# Nanobody substitutions against a GIY-YIG nuclease family protein

The target is a GIY-YIG nuclease family protein from Bacteroidota, possibly a single domain of it.

Target sequence: MKGYTYILECCDGSFYTGSTKYLATRMEQHFSGNGPKYTRDRLPVKLVYFEVHQHIGIAFEREHQIKKWSRAKKIALIT

Starting nanobody (VHH) sequence: EVQLVESGGGVVQPGGSLRLSCVASRIIFRLPAVAWYRQTPGNQRDWLATIIGNDIISYADSVKGRFTVSRDNAKNTVYLQMNSLRPEDTALYYCRDYIRNYWGQGTLVTVSS

Modelled complex:
């Protein structure tokens, strides 16, 4: 089953990285304020990046890889 | 400035169909992640459907099976096909760009006998 790794830009300019099996549903959760506290407290958010993987496990590993990156490296991926 | 523009609203009988369109006011502006909402007087906007890319789609339970979201990339347009319309579907319908958080001005759908 496909997995998605994504990056949101929050209202304060910070980035939130996540992974999900169901990207459209997860975006609705974040955008409506029903997501995790980090994004819920920093609305509105923007979907600035996503990528598709063959399995959710790969998307999860990619999420954790990206979370360790500097801000500059995340920006390079987004552009 | 870029605005979203909804169109296709109107008056229709119960059981009828309408197709709504969502475009950006500037043709170069892409819409890769769009959601549809509706609003009745005195209430908050209700989420209906989301499309990301060509095939990443989700619907609210209230419209699943009756409404279909789609896109035409050549026209840079996102559609909401509404079938089996009911008086309860009467509302102002909006599209929202998830990339930039833009909203349209809305298009009115009235379902009445």
């Amino acid at each position: 089953m496909k997995g998605y790794t994504y990056i949101l830009e929050c209202c304060d300019g910070s980035f939130y990285t996540g992974s999900t099996k169901y990207l459209a549903t997860r975006m609705e959760q974040h955008f409506s304020g029903n997501g995790p506290k980090y994004t819920r407290d920093r609305l509105p958010v923007k979907l600035v990046y996503f990528e598709v993987h063959q399995h959710i496990g790969i998307a999860f590993e990619r999420e954790h890889q990206i979370k360790k990156w500097s801000r500059a490296k995340k920006i390079a991926l987004i552009t | 400035e870029v605005q979203l523009v909804e169109s296709g609203g109107g008056v229709v009988q119960p059981g009828g169909s309408l197709r709504l369109s969502c475009v950006a006011s500037r043709i170069i502006f892409r819409l890769p992640a769009v959601a549809w909402y509706r609003q009745t007087p005195g209430n908050q906007r209700d989420w209906l459907a989301t499309i990301i890319g060509n095939d990443i789609i989700s619907y609210a339970d209230s419209v699943k099976g009756r409404f279909t979201v789609s896109r035409d990339n050549a026209k840079n347009t996102v559609y909401l096909q509404m079938n089996s319309l009911r008086p309860e579907d009467t509302a102002l319908y909006y599209c929202r760009d998830y990339i930039r958080n833009y909203w349209g001005q809305g298009t009115l759908v009235t379902v009445s006998s």

The site on the target combines a helical face (L23, A24, T25, M27, E28, F31), strand residues (Y4, K46, L47, F50) and a loop (P44, V45). Numbering runs sequentially along each chain and follows no antibody scheme. All structures and binding outcomes here are computed, not measured. Each trial makes one substitution in the binder's parent sequence, the best design up to that point.

## CDR3 and CDR2 at the strand and helix

Trial 1 makes I99V in CDR3, where the isoleucine rests against target L47. The substitution is predicted to favor binding. Valine only grazes target K46 and L47, so added contact does not explain the gain; the shorter side chain may simply fit more easily beside the strand. I99V joins the parent sequence.

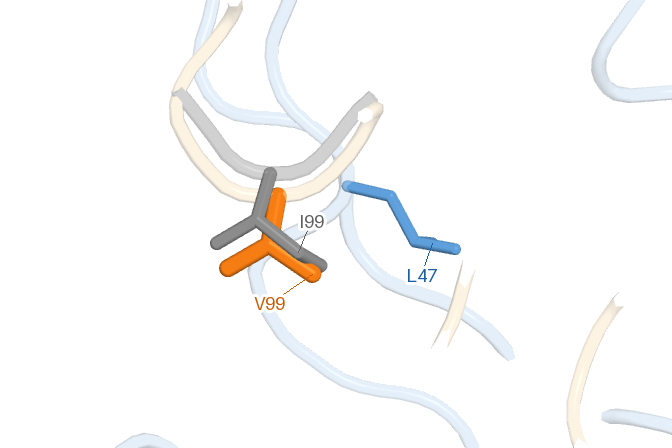
I99V beside target L47, with the old side chain in gray, the new one in orange and target residues in blue. Throughout, dashed lines are the polar contacts of just the one model drawn; the description keeps to bonds found in a majority of the models.

Trial 2 makes I52Y in CDR2. The isoleucine sits in a hydrophobic patch formed by target L23, A24, M27 and F50. In the model, the substitution greatly reduces affinity and is dropped. The variant cannot be placed reliably on the target, probably because a rigid aromatic ring is too large for this patch.

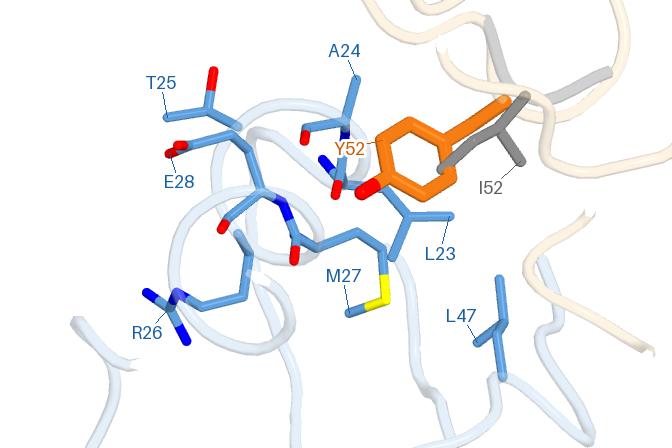
I52Y, laid onto the parent's pose, with target L23, A24, T25, R26, M27, E28 and L47.

## CDR1

Trial 3 makes A33G, removing a methyl group that lightly brushes target L47. The variant is predicted to perform far worse than the parent sequence. Glycine has no lasting contact with the target, while binder Y37 and Y98 gain hydrogen bonds to target E28 and binder I52 reaches L47. The added flexibility may let the interface settle less favorably, so A33 stays.

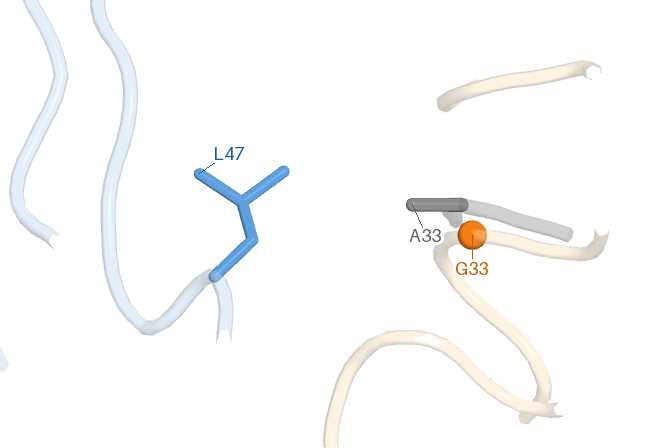
A33G near target L47.

Trial 4 makes F29Y, at a position with no persistent target contact. The computed affinity exceeds that of the parent sequence. Tyrosine also stays clear of the target, so the contacts offer no explanation, though an indirect effect on the loop is possible. F29Y is carried forward alongside I99V.

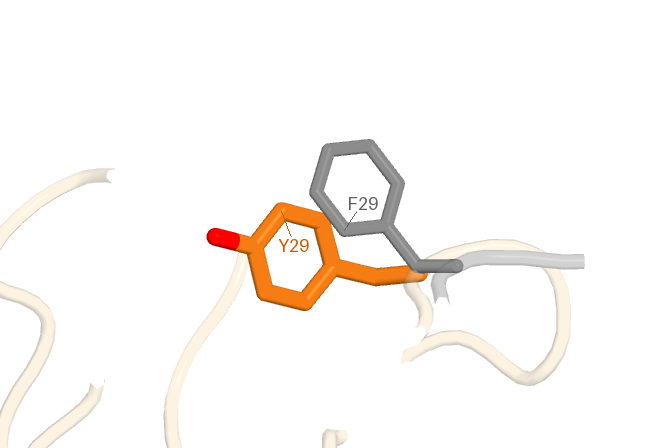
F29Y, with no target residue close enough to be drawn.

## Contacts at target V45 and A24

Trial 5 makes N101K in CDR3, where the asparagine hydrogen-bonds to the backbone of target V45. With lysine in place, the modelled binder falls far short of the parent sequence, and N101 is retained. No dependable pose emerges. Lysine probably cannot reproduce the short amide's bonding geometry, and it would bring positive charge near target K46.

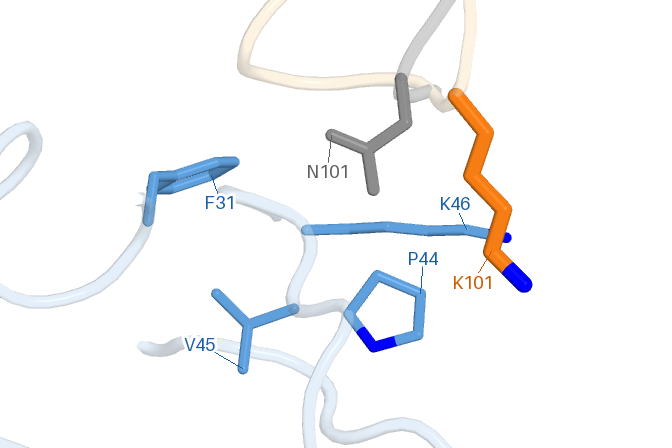
N101K, laid onto the parent's pose, with target F31, P44, V45 and K46.

Trial 6 makes T50S in CDR2, where the threonine lies against target A24. The substitution is predicted to strongly disfavor binding and is set aside. Serine only skims A24, and binder Y37 and Y98 again bond to target E28. Threonine's methyl group likely completes a close fit against the helix that these polar contacts cannot replace.

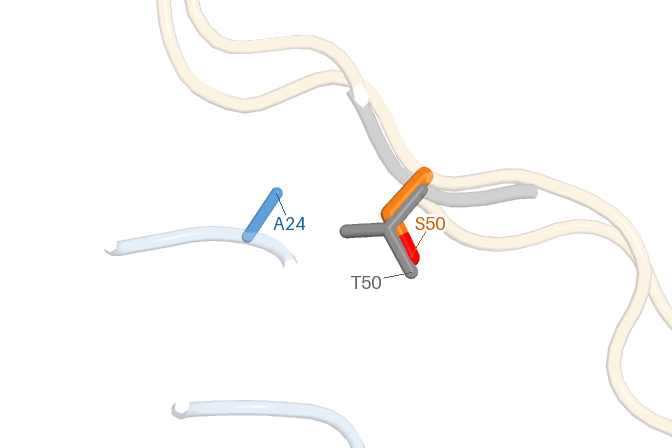
T50S beside target A24.

## Around target M27, F31 and L47

Trial 7 makes Y98W in CDR3. The tyrosine lies against target M27 and F31, and its backbone hydrogen-bonds to that of target L47. The change is computed to be about affinity-neutral, and the parent sequence stands. Tryptophan keeps these contacts and adds target E28, while binder I52 loses touch with M27. The gain and loss may cancel, and the tyrosine hydroxyl seems dispensable.

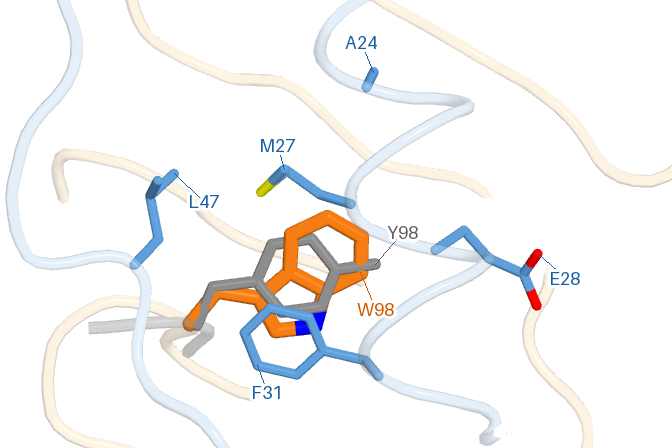
Y98W among target A24, M27, E28, F31 and L47.

Trial 8 makes A33K, replacing the CDR1 alanine that just reaches target L47. The variant is expected to perform far worse than the parent sequence and is discarded. Its position on the target is uncertain. Together with the glycine result, this suggests a space suited to a methyl group, with no room for a long, charged chain.

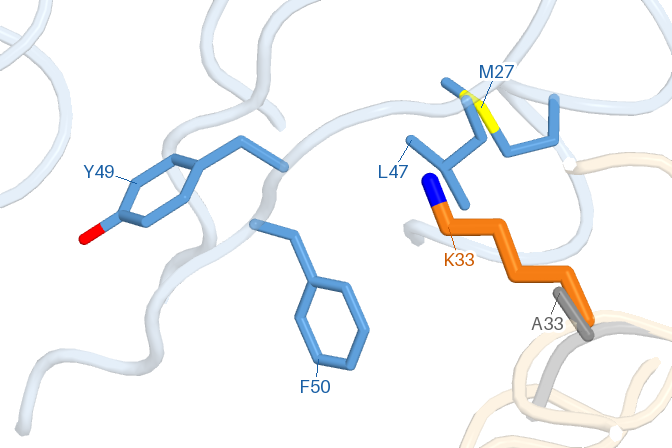
A33K, laid onto the parent's pose, with target M27, L47, Y49 and F50.

Trial 9 makes Y98R, exchanging the ring that covers target M27 and F31 for a charged side chain. The predicted affinity trails that of the parent sequence by a wide margin, so Y98 remains. The model finds no convincing binding arrangement. Although target E28 could offer a salt bridge, burying a charge against methionine and phenylalanine probably costs too much.

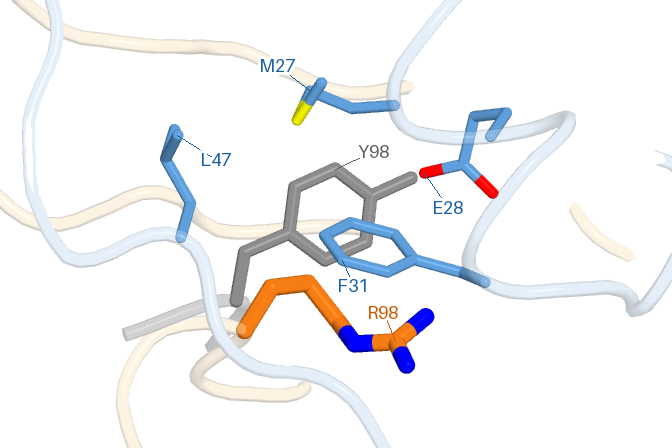
Y98R with target M27, E28, F31 and L47.

Trial 10 makes Y98L, placing an aliphatic side chain at the same M27 and F31 contact. With leucine in place, the modelled binder appears to roughly match the parent sequence, which is left unchanged. Leucine keeps the F31 contact and the backbone bond to L47 but gives up M27, while binder I52 gains contact with L47. The position seems to need hydrophobic bulk, which need not be aromatic.

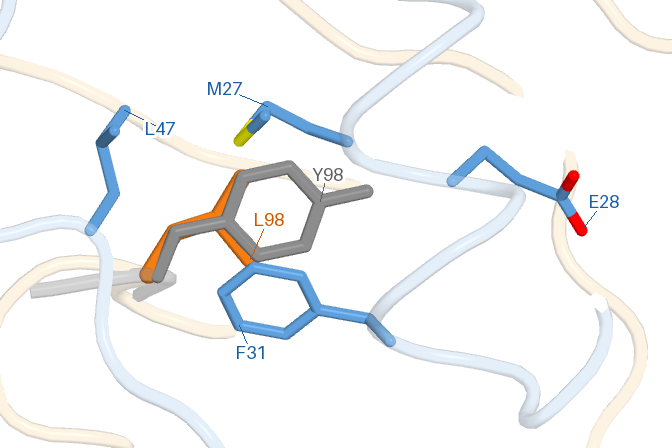
Y98L with target M27, E28, F31 and L47.

## CDR2 along the helix

Trial 11 makes S58A. The serine sits against target A24 and hydrogen-bonds to target T25. The substitution is predicted to favor binding. Alanine keeps the A24 contact and forgoes the hydrogen bond. That bond may not have repaid the cost of stripping water from the hydroxyl, whereas a methyl group suits the nonpolar A24. S58A enters the parent sequence with I99V and F29Y.

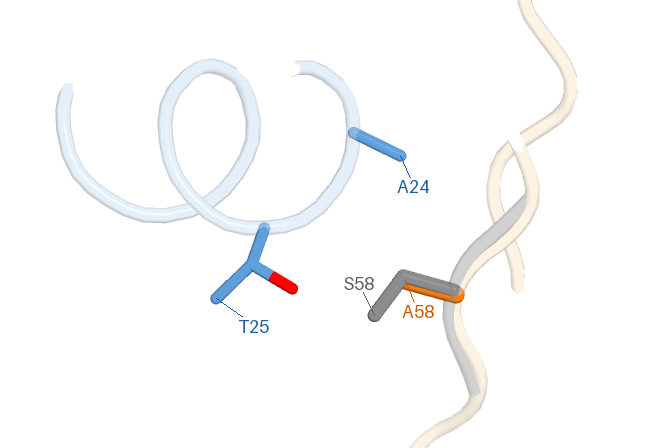
S58A beside target A24 and T25.

Trial 12 makes I57L, at a residue that only grazes target A24. In the model, the change sharply reduces affinity, and I57 is kept. Leucine grazes A24 too, and the bonds from binder Y37 and Y98 to target E28 reappear. The direct contact does not explain the loss; β-branched isoleucine may help hold this stretch of CDR2 in shape.

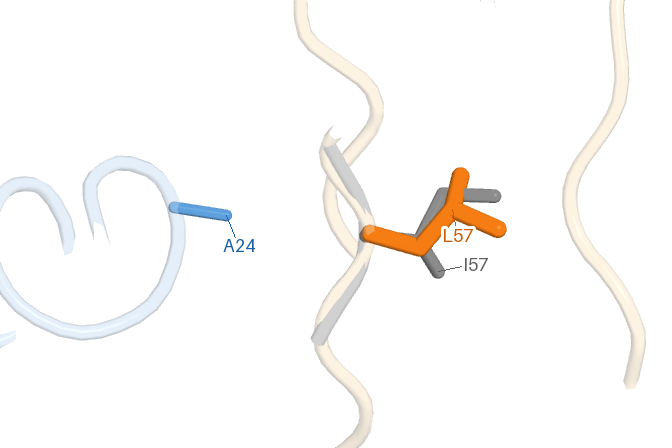
I57L near target A24.

## CDR3 at the target loop

Trial 13 makes N101S, shortening the side chain that bonds to the backbone of target V45. The variant is predicted to perform worse than the parent sequence and is not adopted. Serine makes only glancing contact with target P44, V45 and K46. It is polar but probably too short to form the hydrogen bond.

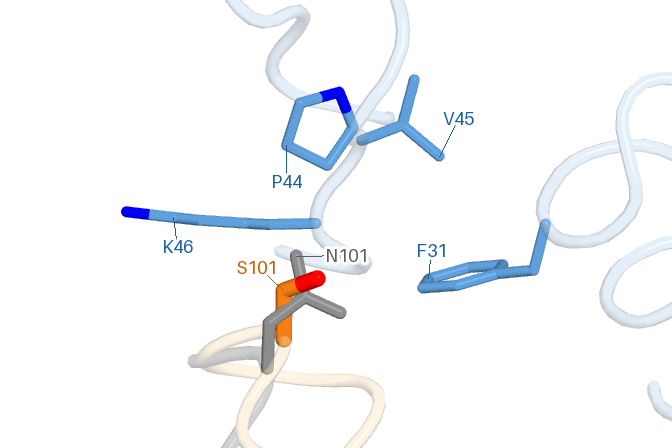
N101S with target F31, P44, V45 and K46.

Trial 14 makes N101F, replacing the same hydrogen-bonding amide with a ring. The computed affinity falls far below that of the parent sequence, so asparagine stays. Phenylalanine leans on target P44 and K46 but loses the V45 bond. Binder Y37 presses against target E28, and both Y37 and Y98 hydrogen-bond to it. Across lysine, serine and phenylalanine, a well-placed amide seems to matter more than contact area.

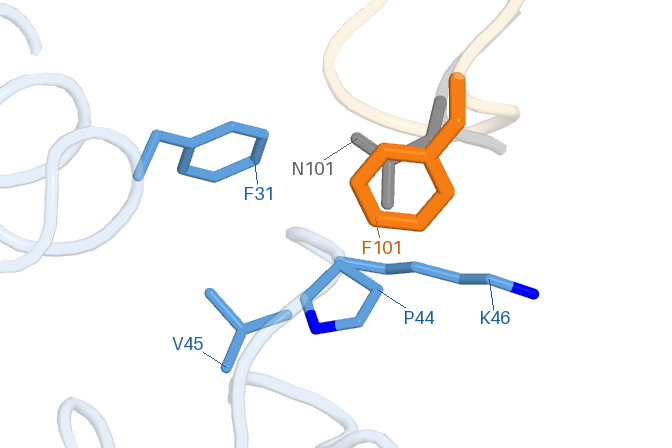
N101F with target F31, P44, V45 and K46.

## The hydrophobic face

Trial 15 makes Y98S, removing the ring that meets target M27 and F31. With serine in place, the binder is predicted to greatly underperform the parent sequence, and the substitution is dropped. No reliable pose is found. A small polar residue presumably leaves this surface uncovered, consistent with the tolerance for tryptophan and leucine but not arginine.

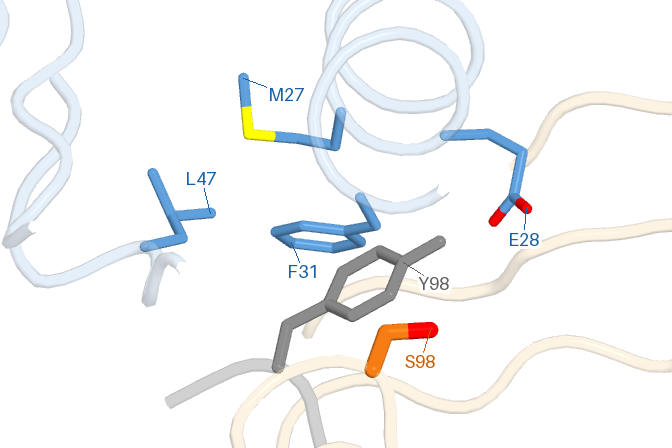
Y98S with target M27, E28, F31 and L47.

Trial 16 makes T50F, enlarging the CDR2 residue that rests on target A24. The substitution is computed to strongly disfavor binding, and T50 remains. The model cannot seat the variant with any certainty. The ring likely crowds the helix, and since serine also fares poorly, the space appears closely matched to threonine.

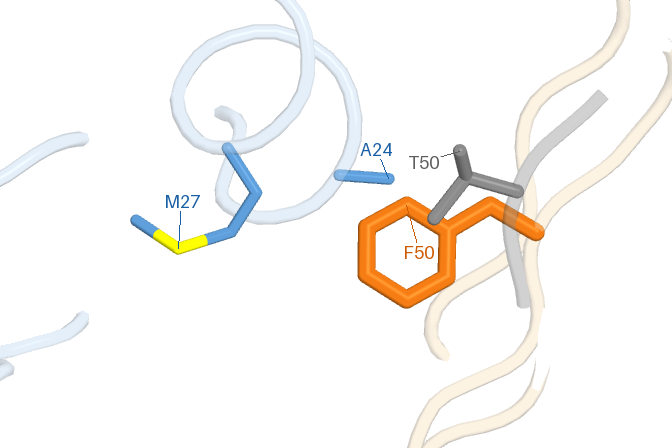
T50F with target A24 and M27.

Trial 17 makes R96P in CDR3, where the arginine lies against target F31. The change is predicted to greatly reduce affinity and is discarded. Proline makes no sustained target contact, and binder N101 loses its bond to target V45. Binder Y37 bonds to target E28, and binder I52 reaches target L47. Proline may both uncover F31 and distort CDR3, effects this trial cannot separate.

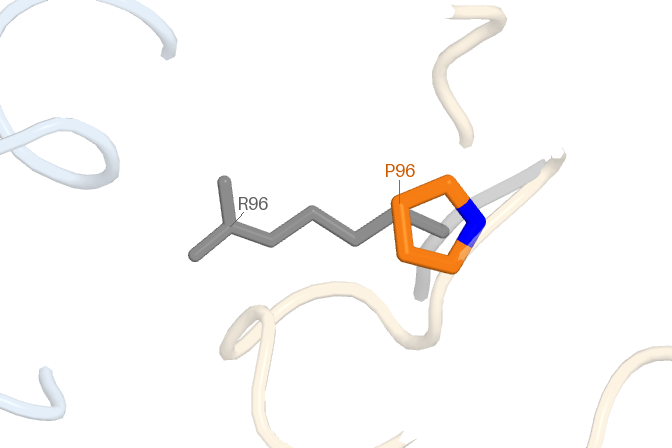
R96P, with the old binder laid onto the new pose and no target residue close enough to be drawn.

Trial 18 makes I52F, at the isoleucine nestled among target L23, A24, M27 and F50. The variant is expected to perform far worse than the parent sequence, which keeps I52. As with tyrosine, there is no trustworthy pose. Phenylalanine lacks the hydroxyl, so the size and shape of the ring are the likely problem.

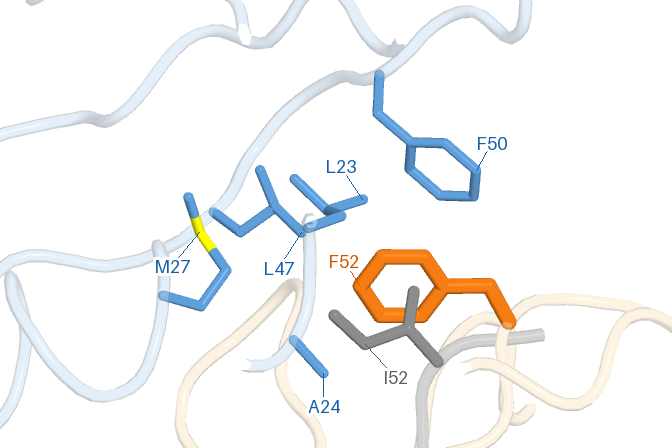
I52F with target L23, A24, M27, L47 and F50.

## The whole complex

The best design carries F29Y, S58A and I99V. It is predicted to bind far better than the starting nanobody, and its interface is modelled with confidence.

Final sequence: EVQLVESGGGVVQPGGSLRLSCVASRIIYRLPAVAWYRQTPGNQRDWLATIIGNDIIAYADSVKGRFTVSRDNAKNTVYLQMNSLRPEDTALYYCRDYVRNYWGQGTLVTVSS

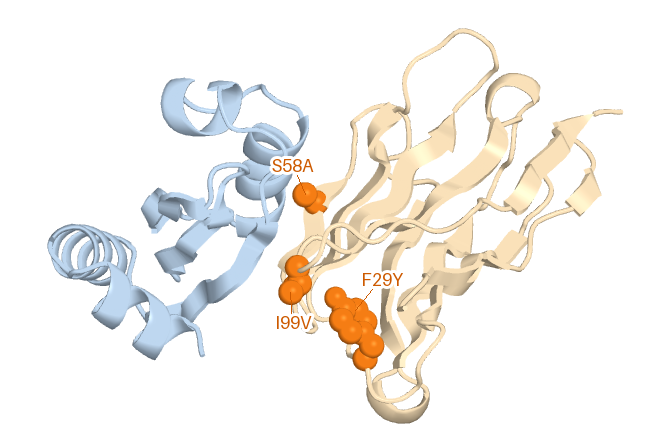
The final complex, with the target in pale blue, the binder in pale orange and the side chains that differ from the start as orange spheres.

## What this target wants

The predictions favor a close, largely nonpolar fit from CDR2 against the target's helix. This means a branched aliphatic I52 in the L23, A24, M27 and F50 patch, with compact T50 and A58 against A24. Binder I56 (against target Y4, L23 and A24) and framework W47 (against target E28) also contribute contacts, but neither is varied here.

In CDR3, the predictions favor a bulky hydrophobic residue at position 98, whether tyrosine, tryptophan or leucine, covering target F31 while its backbone bonds to L47. They also favor R96 against F31 and the N101 amide at the V45 backbone. Binder A33, I57, V99 and Y29 are preferred to the alternatives tried, despite little or no direct contact.

The changes to avoid, by these predictions, are aromatic rings at binder positions 50 and 52, serine at 50, glycine or lysine at 33, charged or small polar residues at 98, proline at 96, and loss of the amide at 101. Extra hydrogen bonds are a poor guide: new bonds to target E28 appear only in variants predicted to bind far worse, while giving up the bond to target T25 accompanies a predicted gain.